# Recognizing a Charged, Loop-Rich Surface on MqsR

A surface of loops and scattered charges poses a difficult problem: a binder must fit an irregular backbone while compensating polar groups for the water they lose. The site studied here, on the bacterial mRNA interferase MqsR, mixed acidic side chains with an arginine, aromatic rings and small loop residues.

Target sequence: MEKRTPHCKLTMVKTLVEAGKVRTTHAARGGANELGFAFSDMLDVVMALTSADFYKSMTTHADHTVWQDVYRPSTQAGDVYLKLTVIDDVLIVSFKEL

Starting antibody Fv: VH: QVQLVQSGAEVKKPGASVKVSCKASGYTSTAYIMHWVRQAPGQGLEWMGRIKFKNGKTKYAPRLQDRVTMTRDTSTSTVYMELSSLRSEDTAVYYCARPVNYGGQLKSVWGQGTTVTVSS VL: DVVMTQSPLSLPVTLGQPASISCKSSQSLLEDGYHNKLNWFQQRPGQSPRRLIYKASNRFSGVPDRFSGSGSGTDFTLKISRVEAEDVGVYYCMQDLQFPYTFGQGTRLEIK

A model of the two together, with the target as the first chain:
């Protein structure tokens, strides 16, 4: 399923990131590393997000009750496909060259 | 703060090549794209190409593709732009430029420019 | 190649007054129906260019809020709400939707 509105408020996402409540999947970390991004660089990208960067929200294949928000920000390393969700913390699910 | 320092001015004859360097200082991250833009005297800006610093992948403007090569040296944080088979219309100031993200704030950083003069 | 056309090419403005610069592209810059791949650059006299705006309306860090970008598709505008002496220079739009990236011809902003 997809929708054109964020599932999680960006302000809440940023508050959690500032509190250190953020992690990545192995795939997201690998994609960031291919672009030369350290973990702190990934967090800087999340903190620079605006609503204008929002692309869509979508459910996972495994669980249609879990929503993930997709952003397409411009970064210092080019345009990025960034997918995140909030469980108890922010999980960066995808981080890759667009 | 990140600074981009370019190599000095060059005077070349038609048919020669020029290699301009752009060295980043005050920064060690490899997560960036470097663009090259040139400006002929009294003219506007022309995008020449870009290089991804981490993996060296390039894209060039098609009208320059046969003559331009961009490379990088990760050990010195330096990007190079080489233009071959120079013509008088290649006389321009050549700039390197990149965005930088400082804790969630994007900033535009440009080198000082390198004047290349091609004359017979 | 995407052609970028600016108007006016010369823009004399009184200090403290607004300025508006138009940029039109030969094709839509809207990527996948979501983001406009349009940038604005400033080049002060004797200086390197700097990027002011990306994705049509997002300011780079250190760019004063008197600069605003707007528009979508093929028609874009850069506005300066109150022109200051430091704003003198040449302004360029640029598209980064597709290679090669291309600039407009530039608009020279001068104080009357």
């Amino acid at each position: 399923m997809e929708k054109r509105t964020p599932h999680c408020k960006l302000t809440m996402v940023k508050t959690l990131v500032e509190a250190g409540k953020v992690r990545t999947t192995h795939a997201a970390r690998g994609g960031a590393n291919e672009l030369g991004f350290a973990f702190s660089d990934m967090l800087d990208v999340v903190m620079a997000l605006t609503s204008a960067d929002f692309y869509k929200s979508m459910t996972t294949h495994a669980d249609h009750t879990v929503w993930q928000d997709v952003y397409r920000p411009s970064t210092q390393a080019g345009d990025v496909y960034l997918k995140l969700t909030v469980i108890d913390d922010v999980l960066i699910v995808s981080f890759k060259e667009l | 703060q990140v600074q981009l320092v370019q190599s000095g001015a060059e005077v070349k004859k038609p048919g020669a090549s020029v290699k301009v360097s752009c060295k980043a200082s005050g920064y060690t991250s490899t997560a960036y794209i470097m663009h090259w833009v040139r400006q002929a005297p009294g003219q506007g800006l022309e995008w020449m190409g870009r290089i991804k610093f981490k993996n060296g992948k390039t894209k060039y403007a098609p009208r320059l593709q046969d003559r331009v090569t961009m490379t990088r040296d990760t050990s010195t944080s330096t990007v190079y732009m080489e233009l071959s088979s120079l013509r008088s219309e290649d006389t321009a100031v050549y700039y390197c430029a990149r965005p930088v993200n400082y804790g969630g704030q994007l900033k535009s950083v440009w080198g000082q420019g390198t004047t290349v003069t091609v004359s017979s | 190649d995407v052609v970028m056309t600016q108007s006016p090419l010369s823009l004399p403005v009184t200090l403290g007054q607004p300025a508006s610069i138009s940029c039109k592209s030969s094709q839509s810059l809207l990527e996948d129906g979501y983001h406009n791949k349009l940038n604005w650059f400033q080049q002060r006299p004797g200086q390197s260019p700097r990027r002011l705006i990306y994705k049509a309306s997002n300011r780079f860090s250190g760019v004063p809020d008197r600069f605003s970008g707007s528009g979508s598709g093929t028609d874009f505008t850069l506005k300066i709400s109150r022109v200051e002496a430091e704003d003198v220079g040449v302004y360029y739009c640029m598209q980064d939707l597709q290679f090669p990236y291309t600039f407009g011809q530039g608009t020279r902003l001068e104080i009357k």

Numbering is sequential along each chain, and binder residues are marked heavy or light. All structures and binding effects described here were computed rather than measured. Each mutant was built on the running best, initially the starting Fv, and compared with it.

## 1. Heavy K52->E + heavy G103->F

Relative to the running best, heavy K52->E + heavy G103->F was predicted to bind worse. In CDR-H2, heavy K52 had formed a salt bridge with target E97, and glutamate put a like charge there instead. Heavy position 103, in CDR-H3, only grazed target D44 with either residue. Repulsion was a plausible cause, although the substitutions were not separated. Neither was kept.

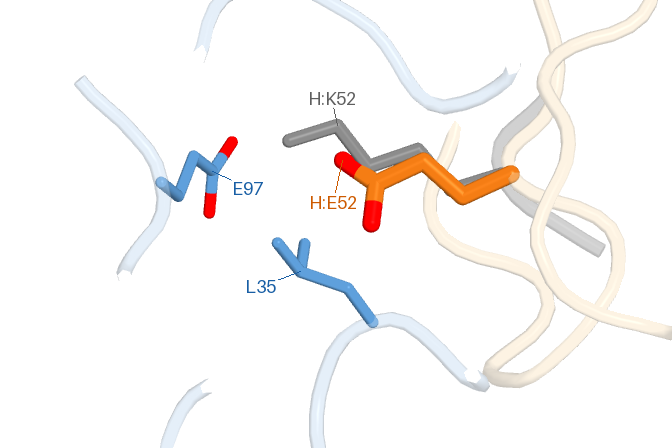
Heavy K52->E is shown with the old side chain in gray, the new one in orange, and target L35 and E97 in blue. Only one of the repeated predictions is pictured each time, with dashes for its possible hydrogen bonds; a bond that most other predictions lack is treated as absent in the text.

## 2. Heavy K52->R

The binder bearing heavy K52->R was modelled as engaging the target far more tightly than the running best. Arginine preserved the salt bridge to target E97, and also lay against target L35 and hydrogen-bonded to the backbone of target A77. Its longer reach and broad guanidinium group probably let it serve these partners together. Elsewhere, heavy R50 gained a salt bridge to target E97, and heavy L106 settled against target S74 and T75. This mutant became the running best.

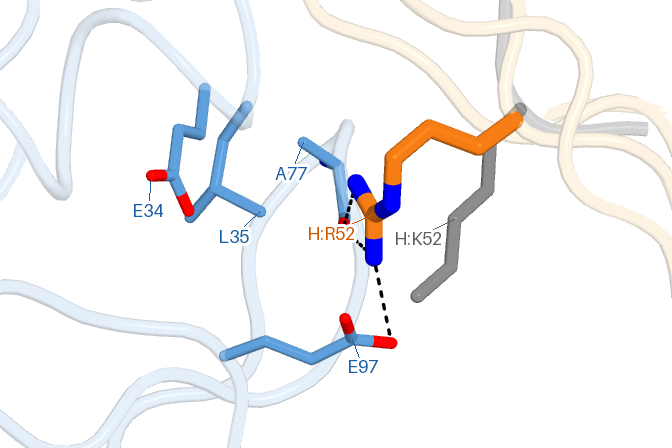
Heavy K52->R is shown with target E34, L35, A77 and E97.

## 3. Heavy P99->N + light H35->Q

Heavy P99->N + light H35->Q was computed to enhance affinity. In CDR-H3, proline had rested on target Q76, whereas asparagine only brushed target T75 and Q76. In CDR-L1, glutamine exchanged histidine's hydrogen bond to the backbone of target A52 for one to that of target R72. The flexible amide may have suited this backbone, but neither substitution could be credited alone. Both were carried forward.

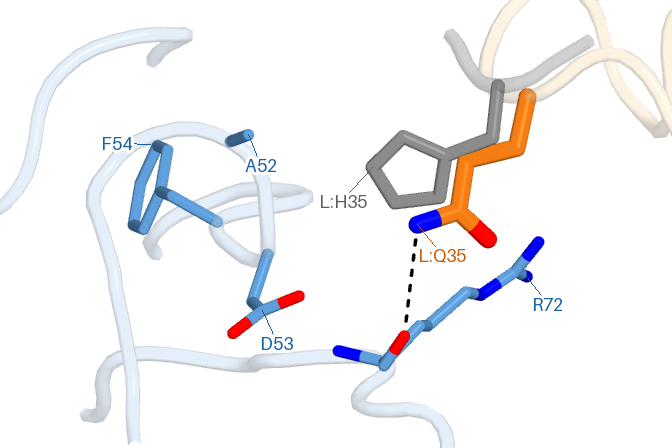
Light H35->Q is shown with target A52, D53, F54 and R72.

## 4. Heavy R52->K + light Q35->N

The predicted outcome of heavy R52->K + light Q35->N was a less stable complex. Lysine still paired with target E97 but gave up target L35 and A77, and heavy R50 lost its salt bridge. Asparagine, a methylene shorter than glutamine, no longer held the backbone of target R72. Reduced reach may have mattered at both positions, despite new contacts elsewhere. The mutant was set aside.

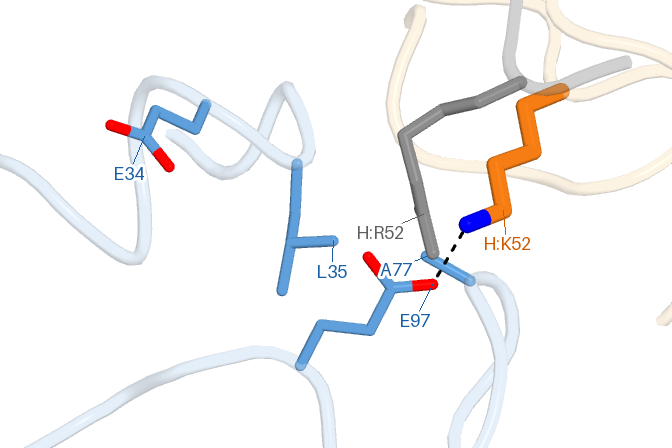
Heavy R52->K is shown with target E34, L35, A77 and E97.

## 5. Heavy A31->V

With heavy A31->V, predicted binding moved sharply downward. Both side chains at this CDR-H1 position sat against target G36 and F37. However, heavy R52 and K54 lost their packing against target L35, and heavy N101 lost its packing against target Q76, while the light chain gained contacts with target D53. The branched valine probably shifted a closely fitted surface. Alanine was retained.

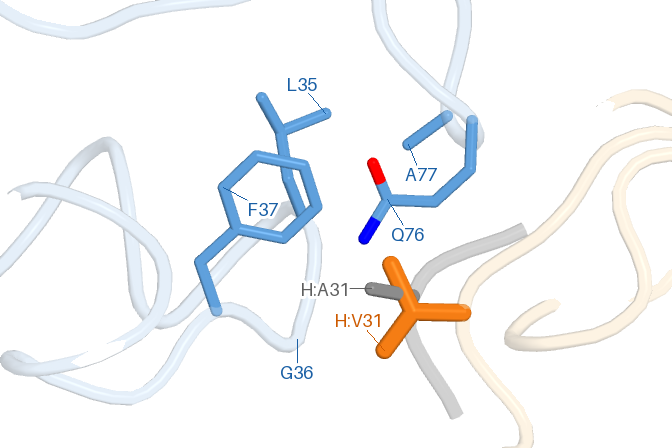
Heavy A31->V is shown with target L35, G36, F37, Q76 and A77.

## 6. Heavy R52->L + heavy L106->T

The heavy R52->L + heavy L106->T mutant was expected to bind far more weakly than the running best. No reliable bound arrangement emerged, so its contacts were unknown. Leucine could not supply arginine's polar bonds to target E97 and A77, and threonine offered less nonpolar surface where heavy L106 had covered target S74, T75 and Q76. Either change might have contributed, and neither was kept.

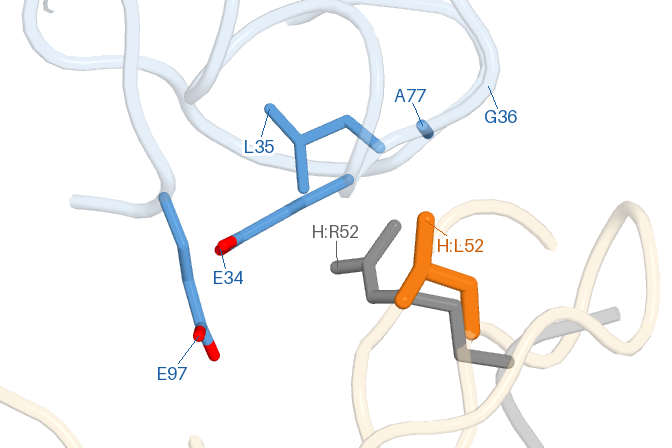
Heavy R52->L is shown with target L35, A77 and E97.

## 7. Light K55->Y

Relative to the running best, light K55->Y was predicted to bind about the same. In CDR-L2, tyrosine kept the hydrogen bond to the backbone of target R72 but lost lysine's hydrogen bond to target S74 and salt bridge to target D79. Some other contacts also lapsed. New hydrogen bonds from heavy S29, T30 and N101 to target D41, G36 and D44, respectively, may have compensated. Lysine stayed.

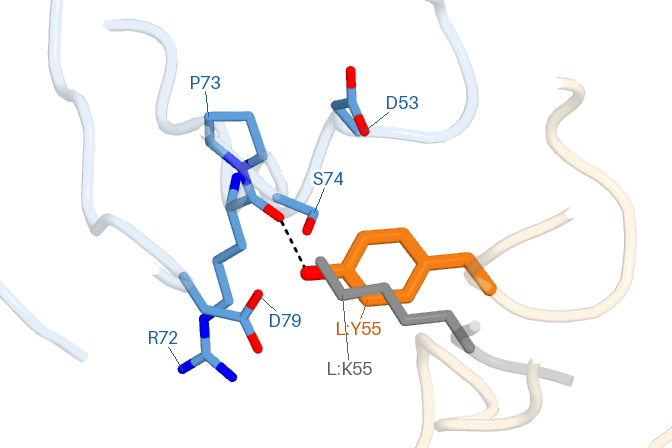
Light K55->Y is shown with target D53, R72, S74 and D79.

## 8. Heavy L106->S

The binder bearing heavy L106->S was modelled as engaging the target less tightly. This CDR-H3 leucine had lain across target S74, T75 and Q76, whereas serine made no persistent contact. Even polar residues offer carbon surface for packing, and serine was probably too small to use it. A new bond between the backbones of heavy I33 and target Q76 did not make up the difference, and leucine was retained.

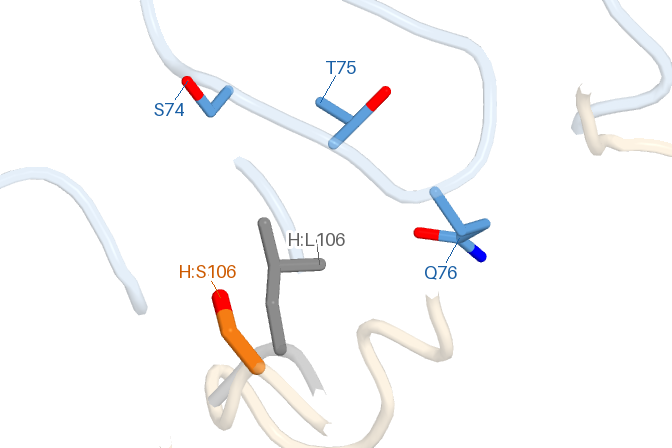
Heavy L106->S is shown with target S74, T75 and Q76.

## 9. Heavy A31->V + heavy V100->I

Heavy A31->V + heavy V100->I was computed to lower affinity greatly. The alanine had fitted against target G36 and F37, while heavy V100 in CDR-H3 had scarcely met target Q76. The mutant could not be placed on the target with confidence. Since valine at heavy position 31 had already fared poorly alone, the simplest reading was that isoleucine failed to rescue it. Both were discarded.

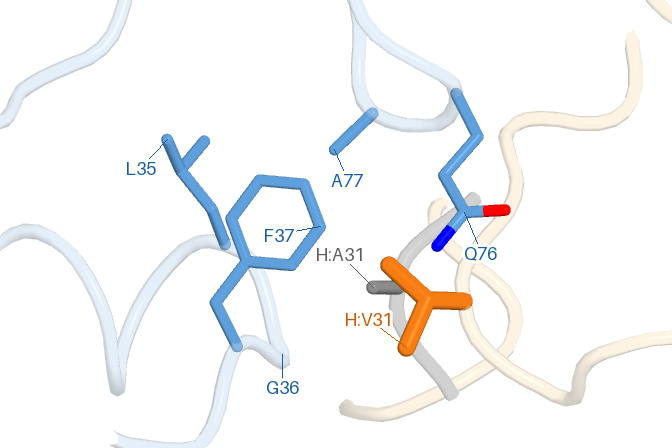
Heavy A31->V is shown with target L35, G36, F37, Q76 and A77.

## 10. Light Q35->E

Light Q35->E was predicted to destabilize the complex. Glutamine had hydrogen-bonded to the backbone of target R72, but glutamate made only glancing contact with that residue, despite their opposite charges. Light K55 also lost its hydrogen bond to target S74. Because glutamate resembles glutamine in shape but lacks its side-chain donor, hydrogen-bond donation seemed the more useful property here. Glutamine stayed.

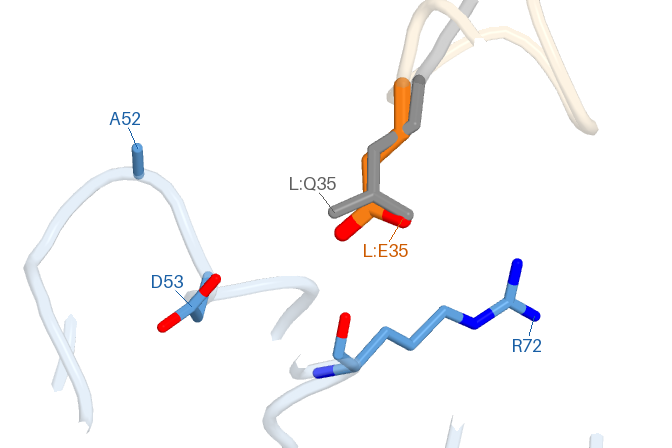
Light Q35->E is shown with target A52, D53 and R72.

## 11. Light Y34->F

With light Y34->F, predicted binding moved upward. The CDR-L1 tyrosine had hydrogen-bonded to the backbone of target A52, D53 and F54 while leaning on target F54, Y55 and R72. Phenylalanine lost those bonds but kept the packing and extended it to target D53. The hydroxyl may have cost more in desolvation or geometric constraint than its bonds returned. This mutant became the running best.

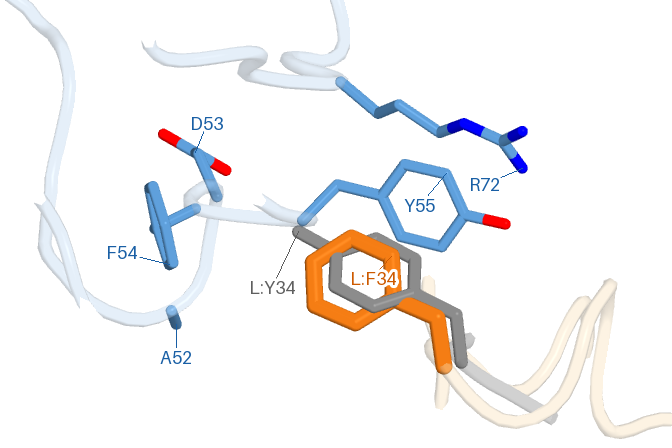
Light Y34->F is shown with target A52, D53, F54, Y55 and R72.

## 12. Heavy R52->K

The heavy R52->K mutant was expected to bind more weakly than the running best. Lysine maintained the salt bridge to target E97 but lost the contacts with target L35 and A77. Heavy R50 again parted from target E97, and heavy L106 from target Q76. Made alone, this substitution suggested that positive charge was only part of arginine's contribution. It was not kept.

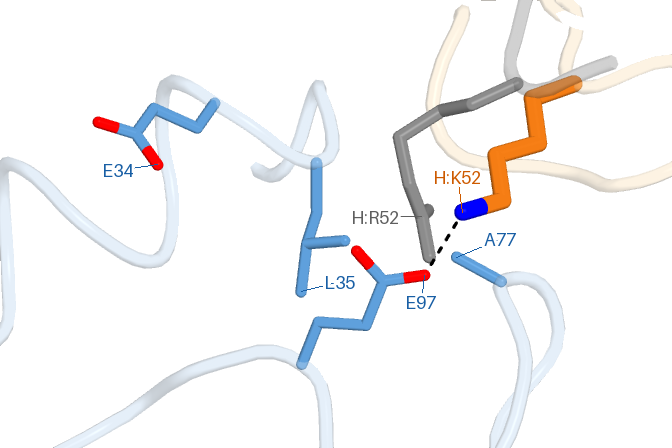
Heavy R52->K is shown with target E34, L35, A77 and E97.

## 13. Heavy N99->A

Relative to the running best, heavy N99->A was predicted to bind about equally well. Asparagine and alanine both merely skimmed target Q76, so the amide apparently contributed little to recognition. Asparagine remained in place.

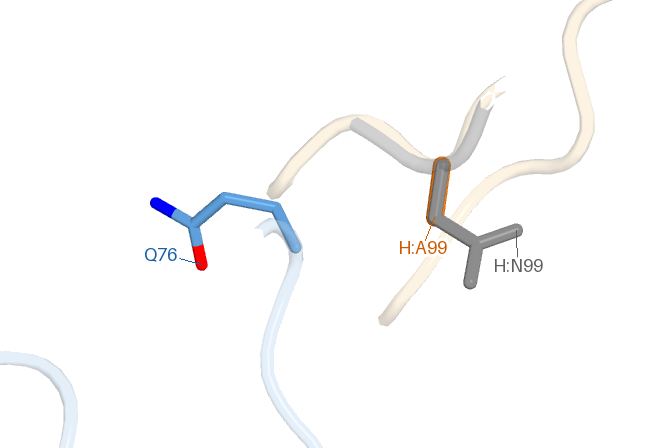
Heavy N99->A is shown with target Q76.

## 14. Heavy I33->L

The binder bearing heavy I33->L was modelled as engaging the target about as tightly as the running best. Both isomers rested against target A77 from CDR-H1, suggesting that this contact tolerated different branching. Light K55 lost its salt bridge to target D79 without an evident net penalty. Isoleucine was retained.

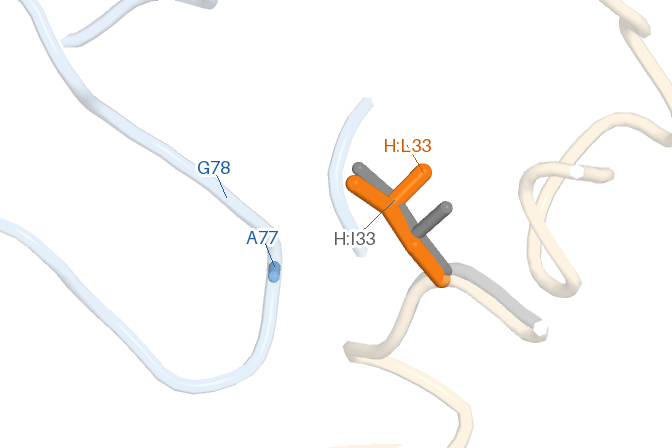
Heavy I33->L is shown with target A77 and G78.

## 15. Heavy R52->F

Heavy R52->F was computed to be strongly affinity-lowering. No dependable binding geometry was found, leaving the new contacts unknown. A phenyl ring might in principle have packed against target L35, but it could replace neither the salt bridge to target E97 nor the hydrogen bond to target A77. Flat bulk alone appeared insufficient, and arginine stayed.

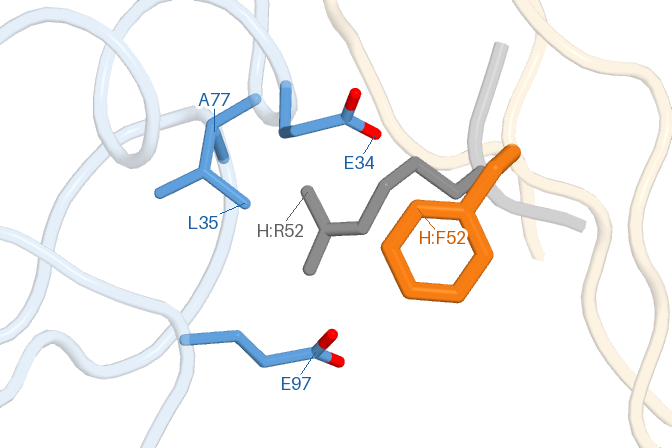
Heavy R52->F is laid onto the earlier design's pose, with target E34, L35, A77 and E97.

## 16. Heavy A31->W + heavy K54->S

The predicted outcome of heavy A31->W + heavy K54->S was a much less stable complex. Tryptophan kept alanine's contacts with target G36 and F37 and added packing and hydrogen bonds with target D41 and Q76. In CDR-H2, serine replaced lysine's packing along target E34, L35 and G36 with a hydrogen bond to the backbone of target L35.

The contacts, which also grew elsewhere around target Q76, did not readily explain so large a loss. Crowding by tryptophan and removal of the lysine were both possible causes. Neither substitution was kept.

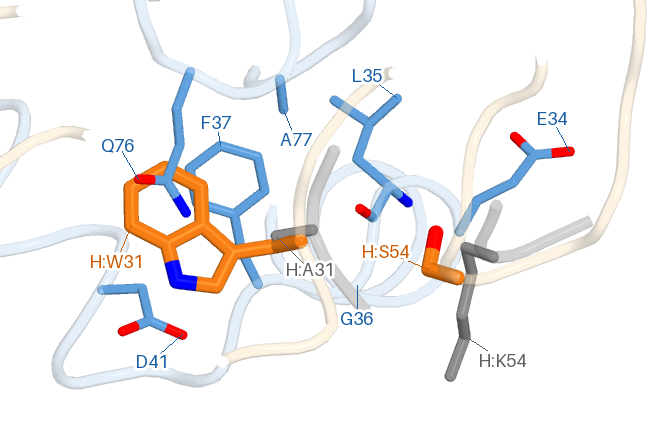
Heavy A31->W + heavy K54->S is shown with target E34, L35, G36, F37, D41 and Q76.

## The resulting Fv

The best design overall carried heavy K52->R + heavy P99->N + light H35->Q + light Y34->F and was predicted to bind far better than the starting Fv, with a confidently modelled interface.

Final sequence: VH: QVQLVQSGAEVKKPGASVKVSCKASGYTSTAYIMHWVRQAPGQGLEWMGRIRFKNGKTKYAPRLQDRVTMTRDTSTSTVYMELSSLRSEDTAVYYCARNVNYGGQLKSVWGQGTTVTVSS VL: DVVMTQSPLSLPVTLGQPASISCKSSQSLLEDGFQNKLNWFQQRPGQSPRRLIYKASNRFSGVPDRFSGSGSGTDFTLKISRVEAEDVGVYYCMQDLQFPYTFGQGTRLEIK

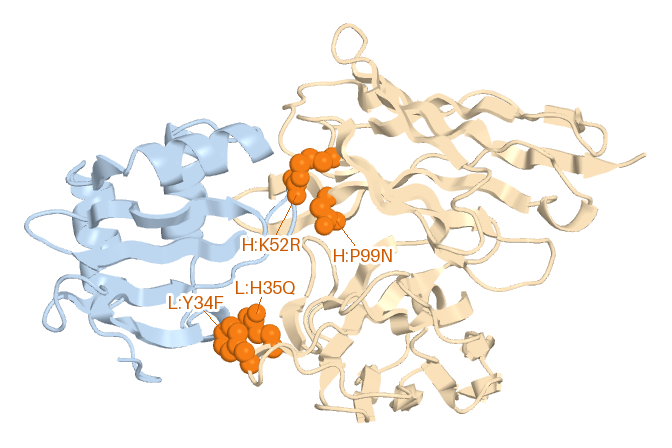
The whole final complex is shown with the target in pale blue, the binder in pale orange, and side chains that differ from the start as orange spheres.

## What this site asked of a binder

On the heavy chain, the predictions most clearly favored arginine at position 52, where it joined target E97, L35 and the A77 backbone, supported by heavy R50. Lysine fell short there, and the mutants carrying glutamate, leucine or phenylalanine all lost ground. The predictions also favored a small alanine at heavy 31 against target G36 and F37, and leucine's nonpolar bulk at heavy 106 across target S74 to Q76.

On the light chain, they favored an aromatic ring without a hydroxyl at position 34, beside target F54, Y55 and R72. Light 35 was best served by glutamine, a neutral donor able to reach the target backbone, at R72 in earlier models and A52 in the final one. Light D32 and K37 formed salt bridges with target R72 and D79, respectively, although neither was varied. Heavy 33, heavy 99 and light 55 each tolerated an alternative.

The predictions argued against enlarging heavy 31, removing the guanidinium group at heavy 52, shrinking heavy 106 to a small polar residue, or placing an acid at light 35.